# Side-chain replacements in a minibinder against Asp3

The target was Asp3, a protein of the accessory Sec system of Bacillota. The sequence used may represent a single domain.

Target sequence: MKNKSWKVVWNEDTFGTYLYGSKIWFHSREDVEFENELMPPGTVIKEWYSKVNYQMMRTEPSLPIIDGESSYHIQVNMSDFESYLIRMVFYDRYENEAGTLIIREPEMDFKCPLKTYSYRVQLINAGGTKMHFHSFVITEKEG

Starting sequence of the 73-residue minibinder: NNKDKLDKIIEILEAILQILLAMLEEVQKYMAKNRGGSEEDRKYYKRLARIIQIMIVIVLQLLEAVAEERKRQ

Predicted structure:
């Protein structure tokens, strides 16, 4: 039985991207150089969504559909990981928060909260000024 | 044991960080929606965001220190 795996990249649309004072180079699908010397810590650099709201977004969802109570592994491929944070926020179908998670290490296991209907993934500045983002990969753990 | 105590501390620090990140997101969203607001309002929310960001830095530094000690256990 094959474990499902999904690779998420930084697409070229600007929705969900912090643009104030930022320099961004899309070198390839899997190499986005981001620089901002004045971004305060805690500010979201890029957001990915599992569900599209036409009022807010003009693009396809970029996150895989995952199941509540299932276990996954996330691997983050980027430079200078220690100067950034990955935060996951999960919602039920009424848009109430069903759970949150800080990805503290470049590779980490997590369990999708019960009743999850949708979720966001946030790349957050934690003291960095320049980095290369390649991808993150979400993999099913139970086969 | 020491591993269990450090794991609990990490859990608490992460919970605090989640609150601060959520608060900052709300303040920044409010500021983005109210760019045409009064100068007094803009100064207030900028100051609030700065306070939250200082707290985030402190919590991140604490998390780094505790996580490093946890690795030694």
């Amino acid at each position: 039985m094959k474990n499902k795996s999904w690779k998420v990249v930084w697409n070229e649309d600007t929705f969900g991207t912090y643009l104030y004072g930022s320099k961004i180079w899309f070198h390839s699908r899997e190499d986005v150089e981001f620089e901002n010397e004045l971004m305060p810590p805690g500010t979201v650099i890029k957001e990915w969504y599992s569900k599209v709201n036409y009022q807010m977004m003009r693009t396809e969802p970029s996150l895989p559909i995952i199941d509540g109570e299932s276990s996954y592994h996330i691997q983050v491929n980027m430079s200078d990981f220690e100067s950034y944070l990955i935060r996951m926020v999960f919602y039920d179908r009424y848009e109430n928060e069903a759970g949150t998670l800080i990805i503290r290490e470049p590779e980490m296991d997590f369990k999708c909260p019960l009743k999850t209907y949708s979720y966001r993934v946030q790349l957050i500045n934690a003291g960095g000024t320049k980095m290369h983002f390649h991808s993150f990969v979400i993999t099913e753990k139970e086969g | 044991n020491n591993k269990d105590k450090l794991d609990k501390i990490i859990e608490i620090l992460e919970a605090i960080l989640q609150i601060l990140l959520a608060m900052l997101e709300e303040v920044q969203k409010y500021m983005a929606k109210n760019r045409g607001g009064s100068e007094e309002d803009r100064k207030y929310y900028k100051r609030l965001a700065r306070i939250i960001q200082i707290m985030i830095v402190i919590v991140l530094q604490l998390l780094e220190a505790v996580a490093e000690e946890r690795k030694r256990q």

The site on Asp3 combined strands bearing hydrophobic L85, I102 and I124 and polar R87 and T100 with loops containing P40 to G42, F81, E82, R104, E105 and A126. The binder met it with two helices: the first presented E14, L17, Q18, L21 and L24, and the second Q53, I56, V57 and L60.

All structures and binding effects described here were computed by a predictive model, not measured in a laboratory. Each trial altered the best design so far, termed the incumbent, and was judged against it.

## 1. L17I

Against the target, the L17I variant was predicted to perform far worse than the starting design, which remained the incumbent. L17 had rested against target I102, whereas the variant could not be placed reliably on Asp3. Isoleucine is similarly hydrophobic but branches nearer the backbone, suggesting that shape or helix preference mattered here.

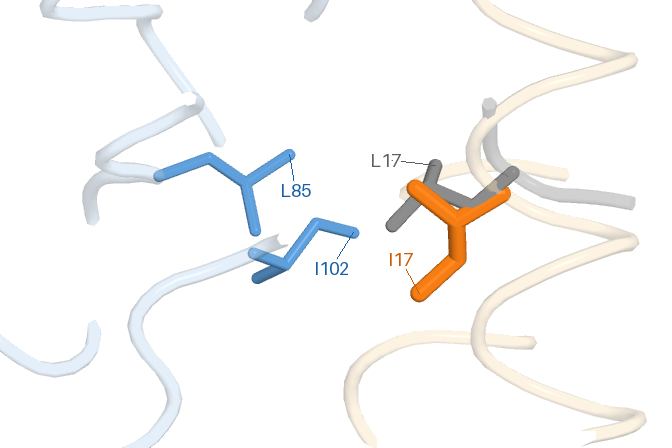
L17I beside target L85 and I102, with the old side chain in gray, the new one in orange and target residues in blue. Only one of the repeated predictions is pictured each time, with dashes for its possible hydrogen bonds; the description keeps to bonds found in a majority of the models.

## 2. E64Y

Predicted affinity for the E64Y variant went up. In the second helix, E64 had lacked a steady partner. The tyrosine lay against target F81, E82 and R104 and formed a hydrogen bond to the backbone of target Y84. Its ring probably covered unused surface while also supplying a polar anchor. Among other adjustments, binder I10 reached target R104, and binder L21 left target G42. This variant became the incumbent.

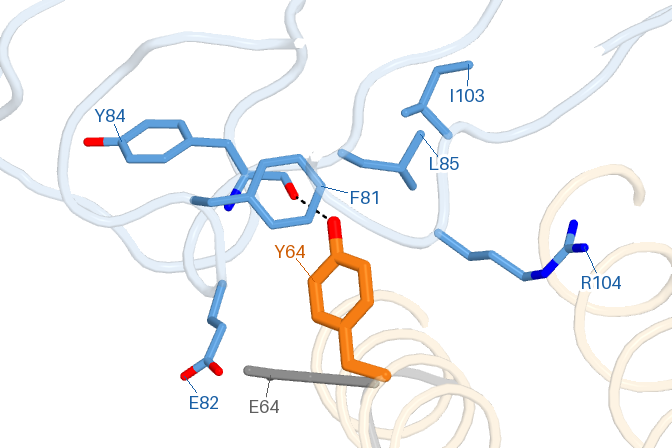
E64Y among target F81, E82, Y84 and R104, with the old binder superimposed on the new pose.

## 3. A22D

With A22D in place, the modelled binder underperformed the incumbent by a wide margin. A22, in the first helix, had made no lasting contact. The aspartate formed a salt bridge with target R87 but also approached the negatively charged target E97, while binder A67 and K71 lost their contacts with target R104 and E105, respectively. Repulsion and these distant losses may have outweighed the new bridge.

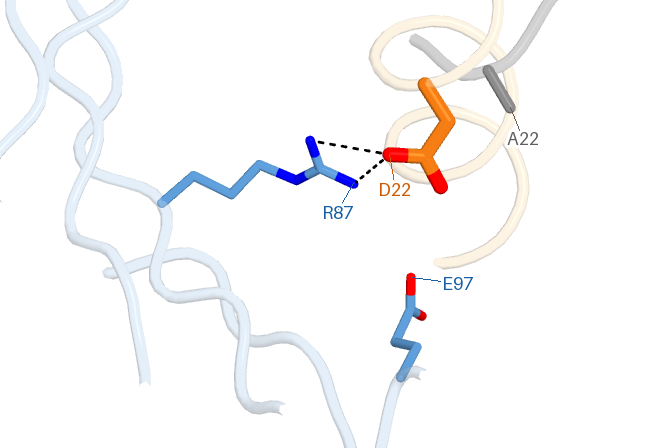
A22D with target R87 and E97.

## 4. Q18V

Once Q18V was made, the binder was expected to bind the target less well. Q18 had formed hydrogen bonds from the first helix to target R87 and T100, whereas valine merely leaned on T100. A short nonpolar side chain cannot satisfy these polar strand residues, which plausibly accounted for the decline.

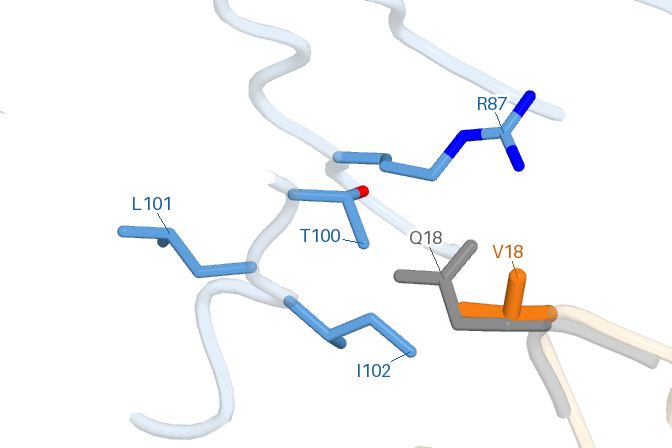
Q18V facing target R87, T100, L101 and I102.

## 5. L60Y

L60Y, when placed in the incumbent, shifted predicted binding unfavorably. L60 had touched target L85. The tyrosine kept that contact, added target E82, Y84 and A126, and hydrogen-bonded to the backbone at target F81 and Y84. However, binder Y64, one helical turn away, lost both its bond to Y84 and its contact with target R104. The two tyrosines apparently competed for the same patch.

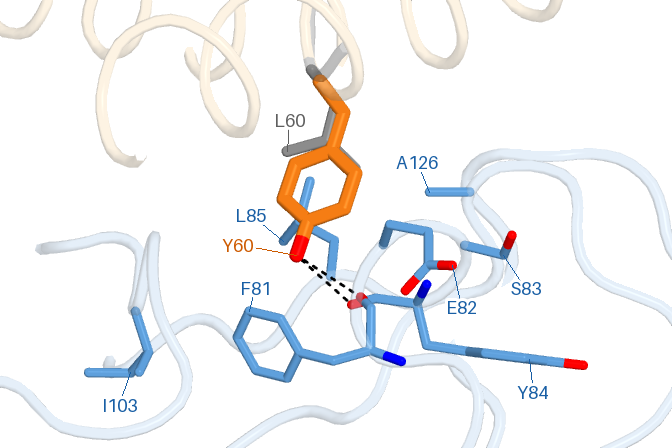
L60Y beside target F81 to L85, I103 and A126.

## 6. Q61Y

Compared with the incumbent, Q61Y produced looser computed binding. Q61 had hydrogen-bonded to the backbone of target E82, but the tyrosine found no stable partner, and the binder moved. Binder I10, Q53 and V57 lost contact with target P41, R104 or A126, while binder E25 approached the like-charged target E47. Although some new packing appeared, the altered pose seemed a poorer fit overall.

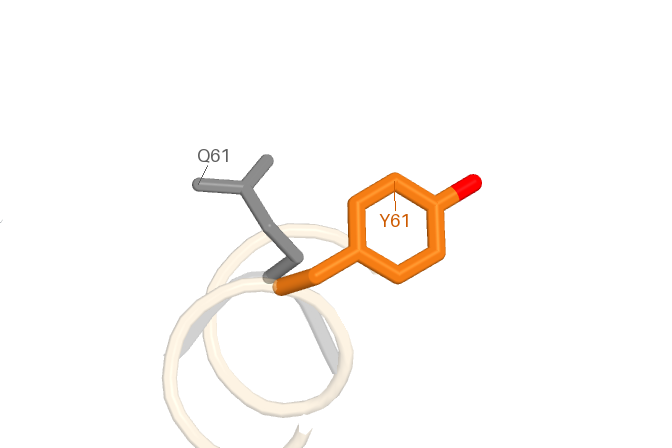
Q61Y, with the old binder superimposed on the new pose and no target residue near enough to be drawn.

## 7. I10A/A22D/A67V

Against the target, the I10A/A22D/A67V variant was predicted to perform on par with the incumbent, and it was not retained. A10 only grazed target R104, where isoleucine had packed, while V67 extended the R104 contact of A67 to target E105. D22 again paired with target R87, now without the close approach to E97. Binder E14 gained a hydrogen bond to the target I102 backbone, and binder K71 exchanged packing for a salt bridge with E105. The cost of A22D thus depended on context, although neither accompanying replacement could be credited alone.

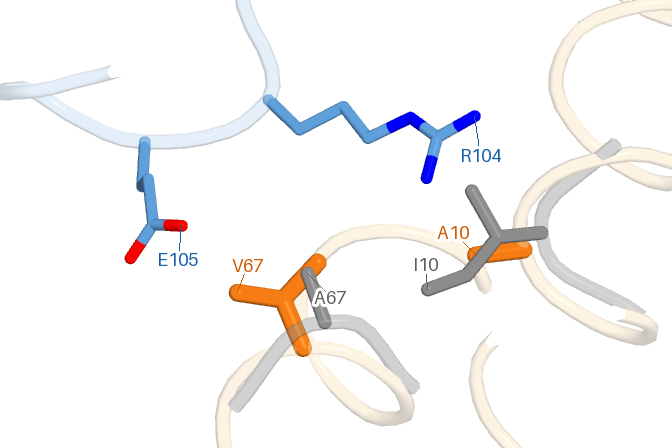
A67V and I10A near target R104 and E105.

## 8. E14L/L60F/A67E

Predicted affinity for the E14L/L60F/A67E variant fell sharply. In the incumbent, E14 had formed a salt bridge with target R104, A67 had touched the same arginine, and L60 had met target L85. No dependable complex emerged for the variant. Loss of the bridge, crowding by phenylalanine and the new charge at position 67 were all possible causes that could not be separated.

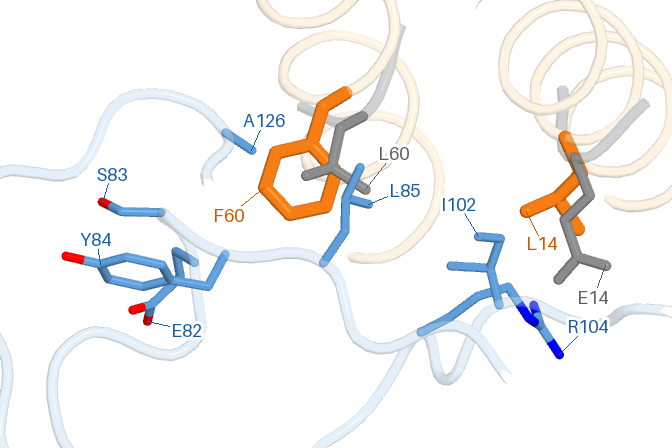
L60F and E14L with target residues including Y84, L85, I102 and R104.

## 9. L60A/Q61K/A67V

With L60A/Q61K/A67V in place, the binder was predicted to outperform the incumbent. A60 still reached target L85 despite its smaller size, K61 gave up the glutamine's bond to the target E82 backbone, and V67 added target E105 to the existing R104 contact. Elsewhere, binder E14 bonded to the target I102 backbone and binder Q53 reached target P40, although binder L17 left I102 and binder E68 neared the like-charged E82.

Less bulk at position 60 and more at 67 may have seated the helices better, but no replacement was tested alone. All three were carried forward with E64Y in the new incumbent.

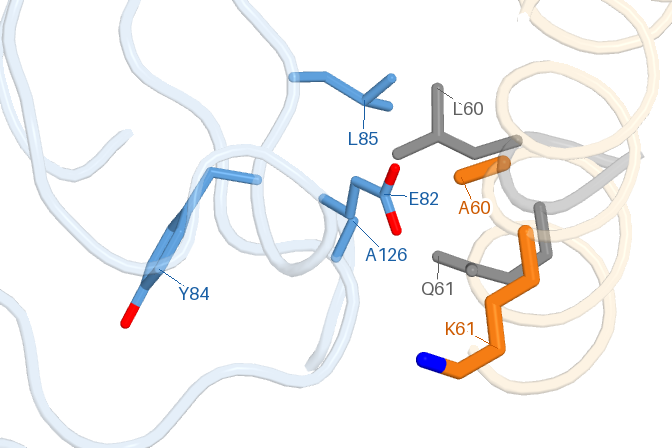
L60A and Q61K near target E82, Y84, L85 and A126.

## 10. I10K/R50Q/I56H

Once I10K/R50Q/I56H was made, the binder was expected to bind far worse. I10 had lain against target R104, I56 had brushed target G42 and L85, and R50 had had no regular partner. The variant's position on Asp3 was uncertain. A lysine beside the target arginine or a polar ring at position 56 might have been responsible.

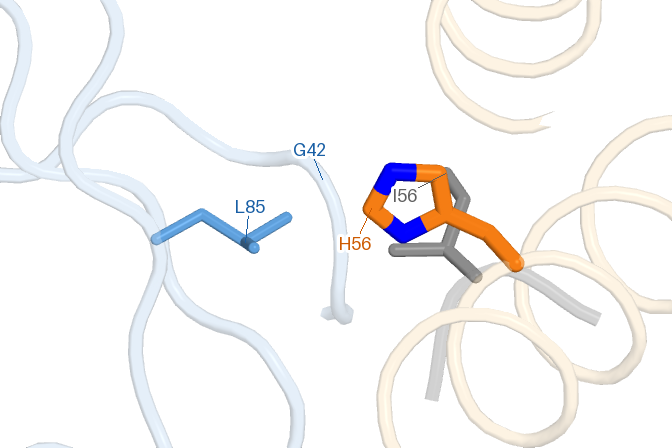
I56H near target G42 and L85, with the variant superimposed on the earlier design's pose.

## 11. Q18E/L21R/Q53A

Q18E/L21R/Q53A, when placed in the incumbent, caused a large unfavorable shift in predicted binding. Q18 had bonded to target R87 and T100, L21 had covered target I124, and Q53 had rested on target P40 and P41. With all three altered, no convincing binding mode was found. An arginine at a hydrophobic contact near target R87 was one plausible cause, though it was not isolated.

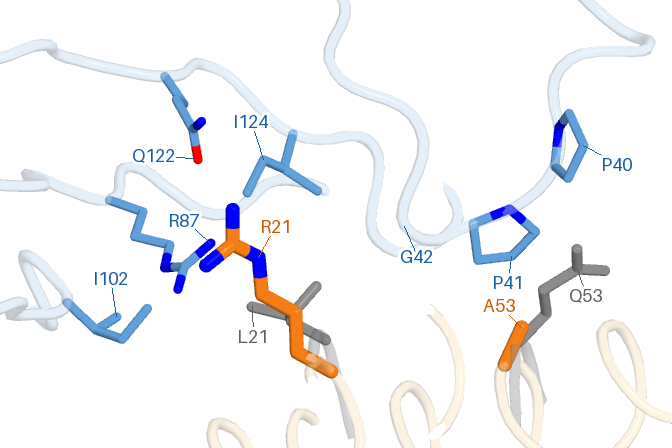
L21R and Q53A near target P40, P41, R87 and I124, with the variant superimposed on the earlier design's pose.

## 12. N2L

Compared with the incumbent, N2L produced roughly equivalent computed binding. Neither asparagine nor leucine engaged Asp3 from the beginning of the first helix, so the added hydrophobicity presumably had nothing to act on. The replacement was not kept.

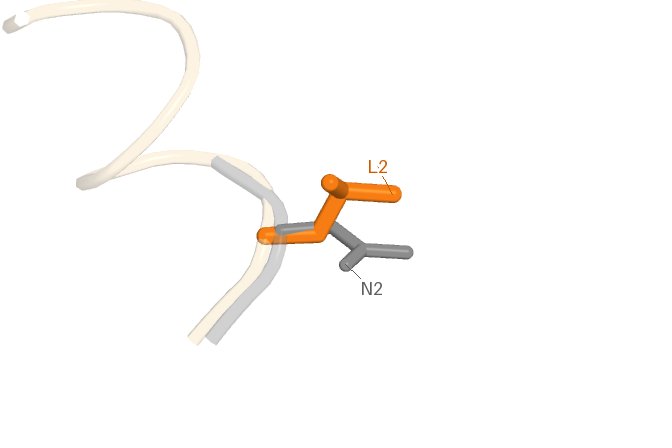
N2L, with no target residue close enough to be drawn.

## 13. E11D

Against the target, the E11D variant was predicted to perform about as well as the incumbent. E11 had made no persistent contact, whereas the shorter aspartate formed a salt bridge with target R104. Binder V67 meanwhile lost its packing on that arginine, so gain and loss may have cancelled. The incumbent was unchanged.

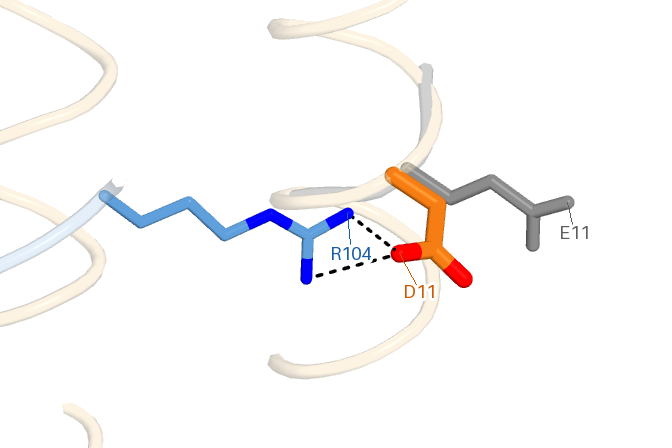
E11D beside target R104.

## 14. L17E/L24Q/R50L

Predicted affinity for the L17E/L24Q/R50L variant dropped steeply. L17 had contacted target L85, L24 had contacted target G42, and R50 had lacked a steady partner. The variant could not be docked with confidence. Making two interface leucines charged or polar probably disrupted the hydrophobic face of the first helix, although a contribution from R50L could not be excluded.

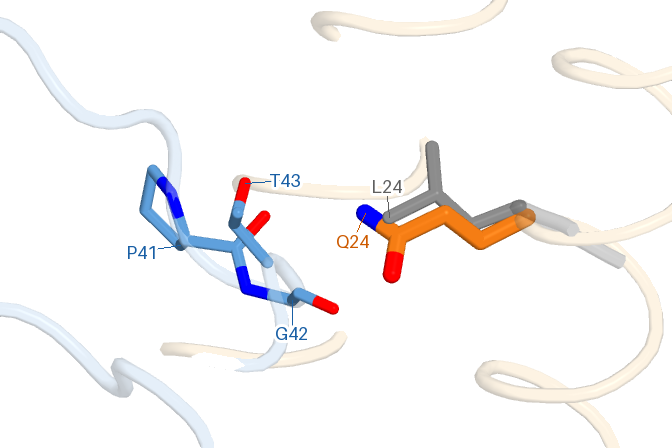
L24Q near target P41, G42 and T43, with the variant superimposed on the earlier design's pose.

## 15. D7Q/M23A/V57A

With D7Q/M23A/V57A in place, the modelled binder roughly matched the incumbent and did not displace it. Q7 skimmed target R104, which D7 had not engaged, and position 23 stayed out of contact. A57 kept the valine's contact with target P41 but not A126. New packing of binder Q18 on target R87 and binder I56 on target G42 may have compensated.

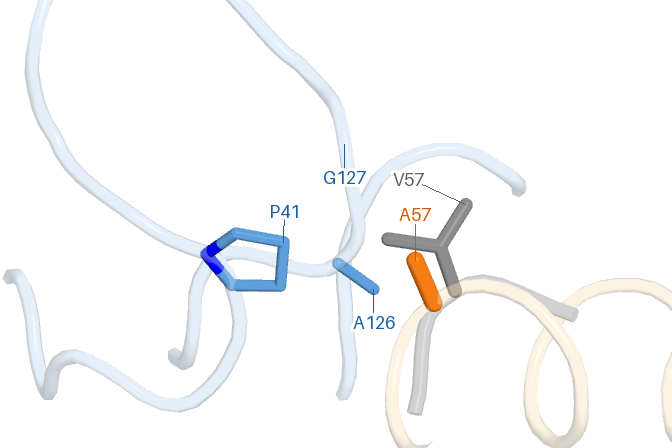
V57A near target P41, A126 and G127.

## 16. I10D

Once I10D was made, the binder was expected to bind the target worse. Aspartate lay against target R104 as isoleucine had, without forming a salt bridge, and binder E14 gained a contact with target L101. These contacts did not explain the decline.

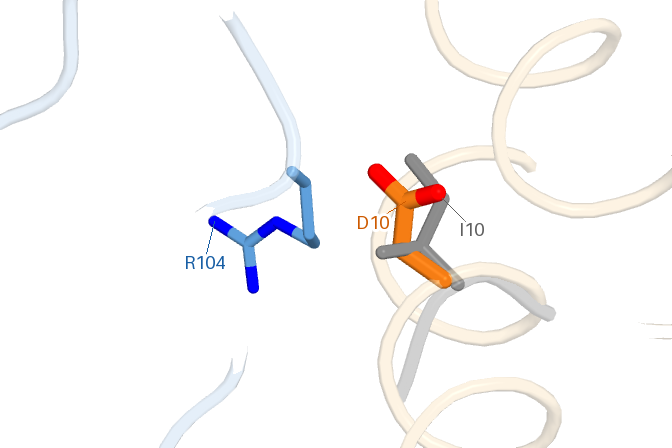
I10D beside target R104.

## 17. L21S

L21S, when placed in the incumbent, shifted predicted binding strongly for the worse. L21 had packed against target I124, whereas serine made only a glancing contact with target R87. Binder L17 regained target I102, but binder E14 lost both its packing and its backbone hydrogen bond there. The leucine therefore appeared to anchor the first helix on the target's strands.

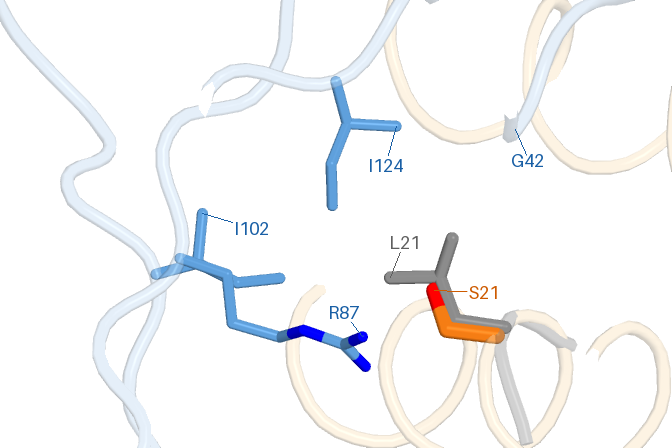
L21S among target G42, R87, I102 and I124.

## The final design and the preferences of the site

The best design was the incumbent from trial 9, carrying L60A/Q61K/E64Y/A67V. It was predicted to bind far better than the starting design, and its interface was modelled with confidence.

Final sequence: NNKDKLDKIIEILEAILQILLAMLEEVQKYMAKNRGGSEEDRKYYKRLARIIQIMIVIVAKLLYAVVEERKRQ

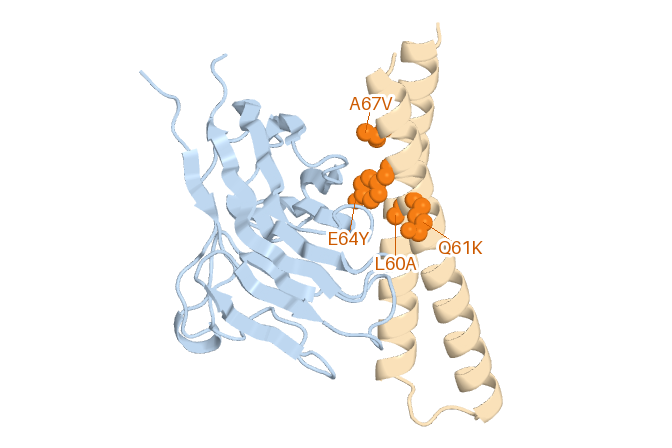
The final complex, with Asp3 in pale blue, the binder in pale orange and side chains that differ from the start as orange spheres.

On the binder's first helix, the predictions favored leucines at 17 and 21, over target L85 and I124, and a hydrogen-bonding glutamine at 18 for target R87 and T100. Isoleucine suited position 10, against target R104, better than aspartate. Binder E14, paired with target R104 and I102, and binder L24, on target G42, also belonged to the interface, but were altered only in combinations.

On the second helix, the clearest preference was for tyrosine at 64, packing between the target's loops and bonding to its Y84 backbone. Alanine at 60, lysine at 61 and valine at 67 were favored as a set. Binder Q53 and V57 covered the loop containing target P40 and P41, with alanine tolerated at 57 in one combination.

The predictions argued against isoleucine at binder position 17, valine at 18, a small polar residue at 21, tyrosine at 60 or 61, and aspartate at 22 on its own. New salt bridges to target R87 or R104 brought no net predicted gain. Overall, they favored an intact hydrophobic face, with added bulk only where it did not displace existing contacts.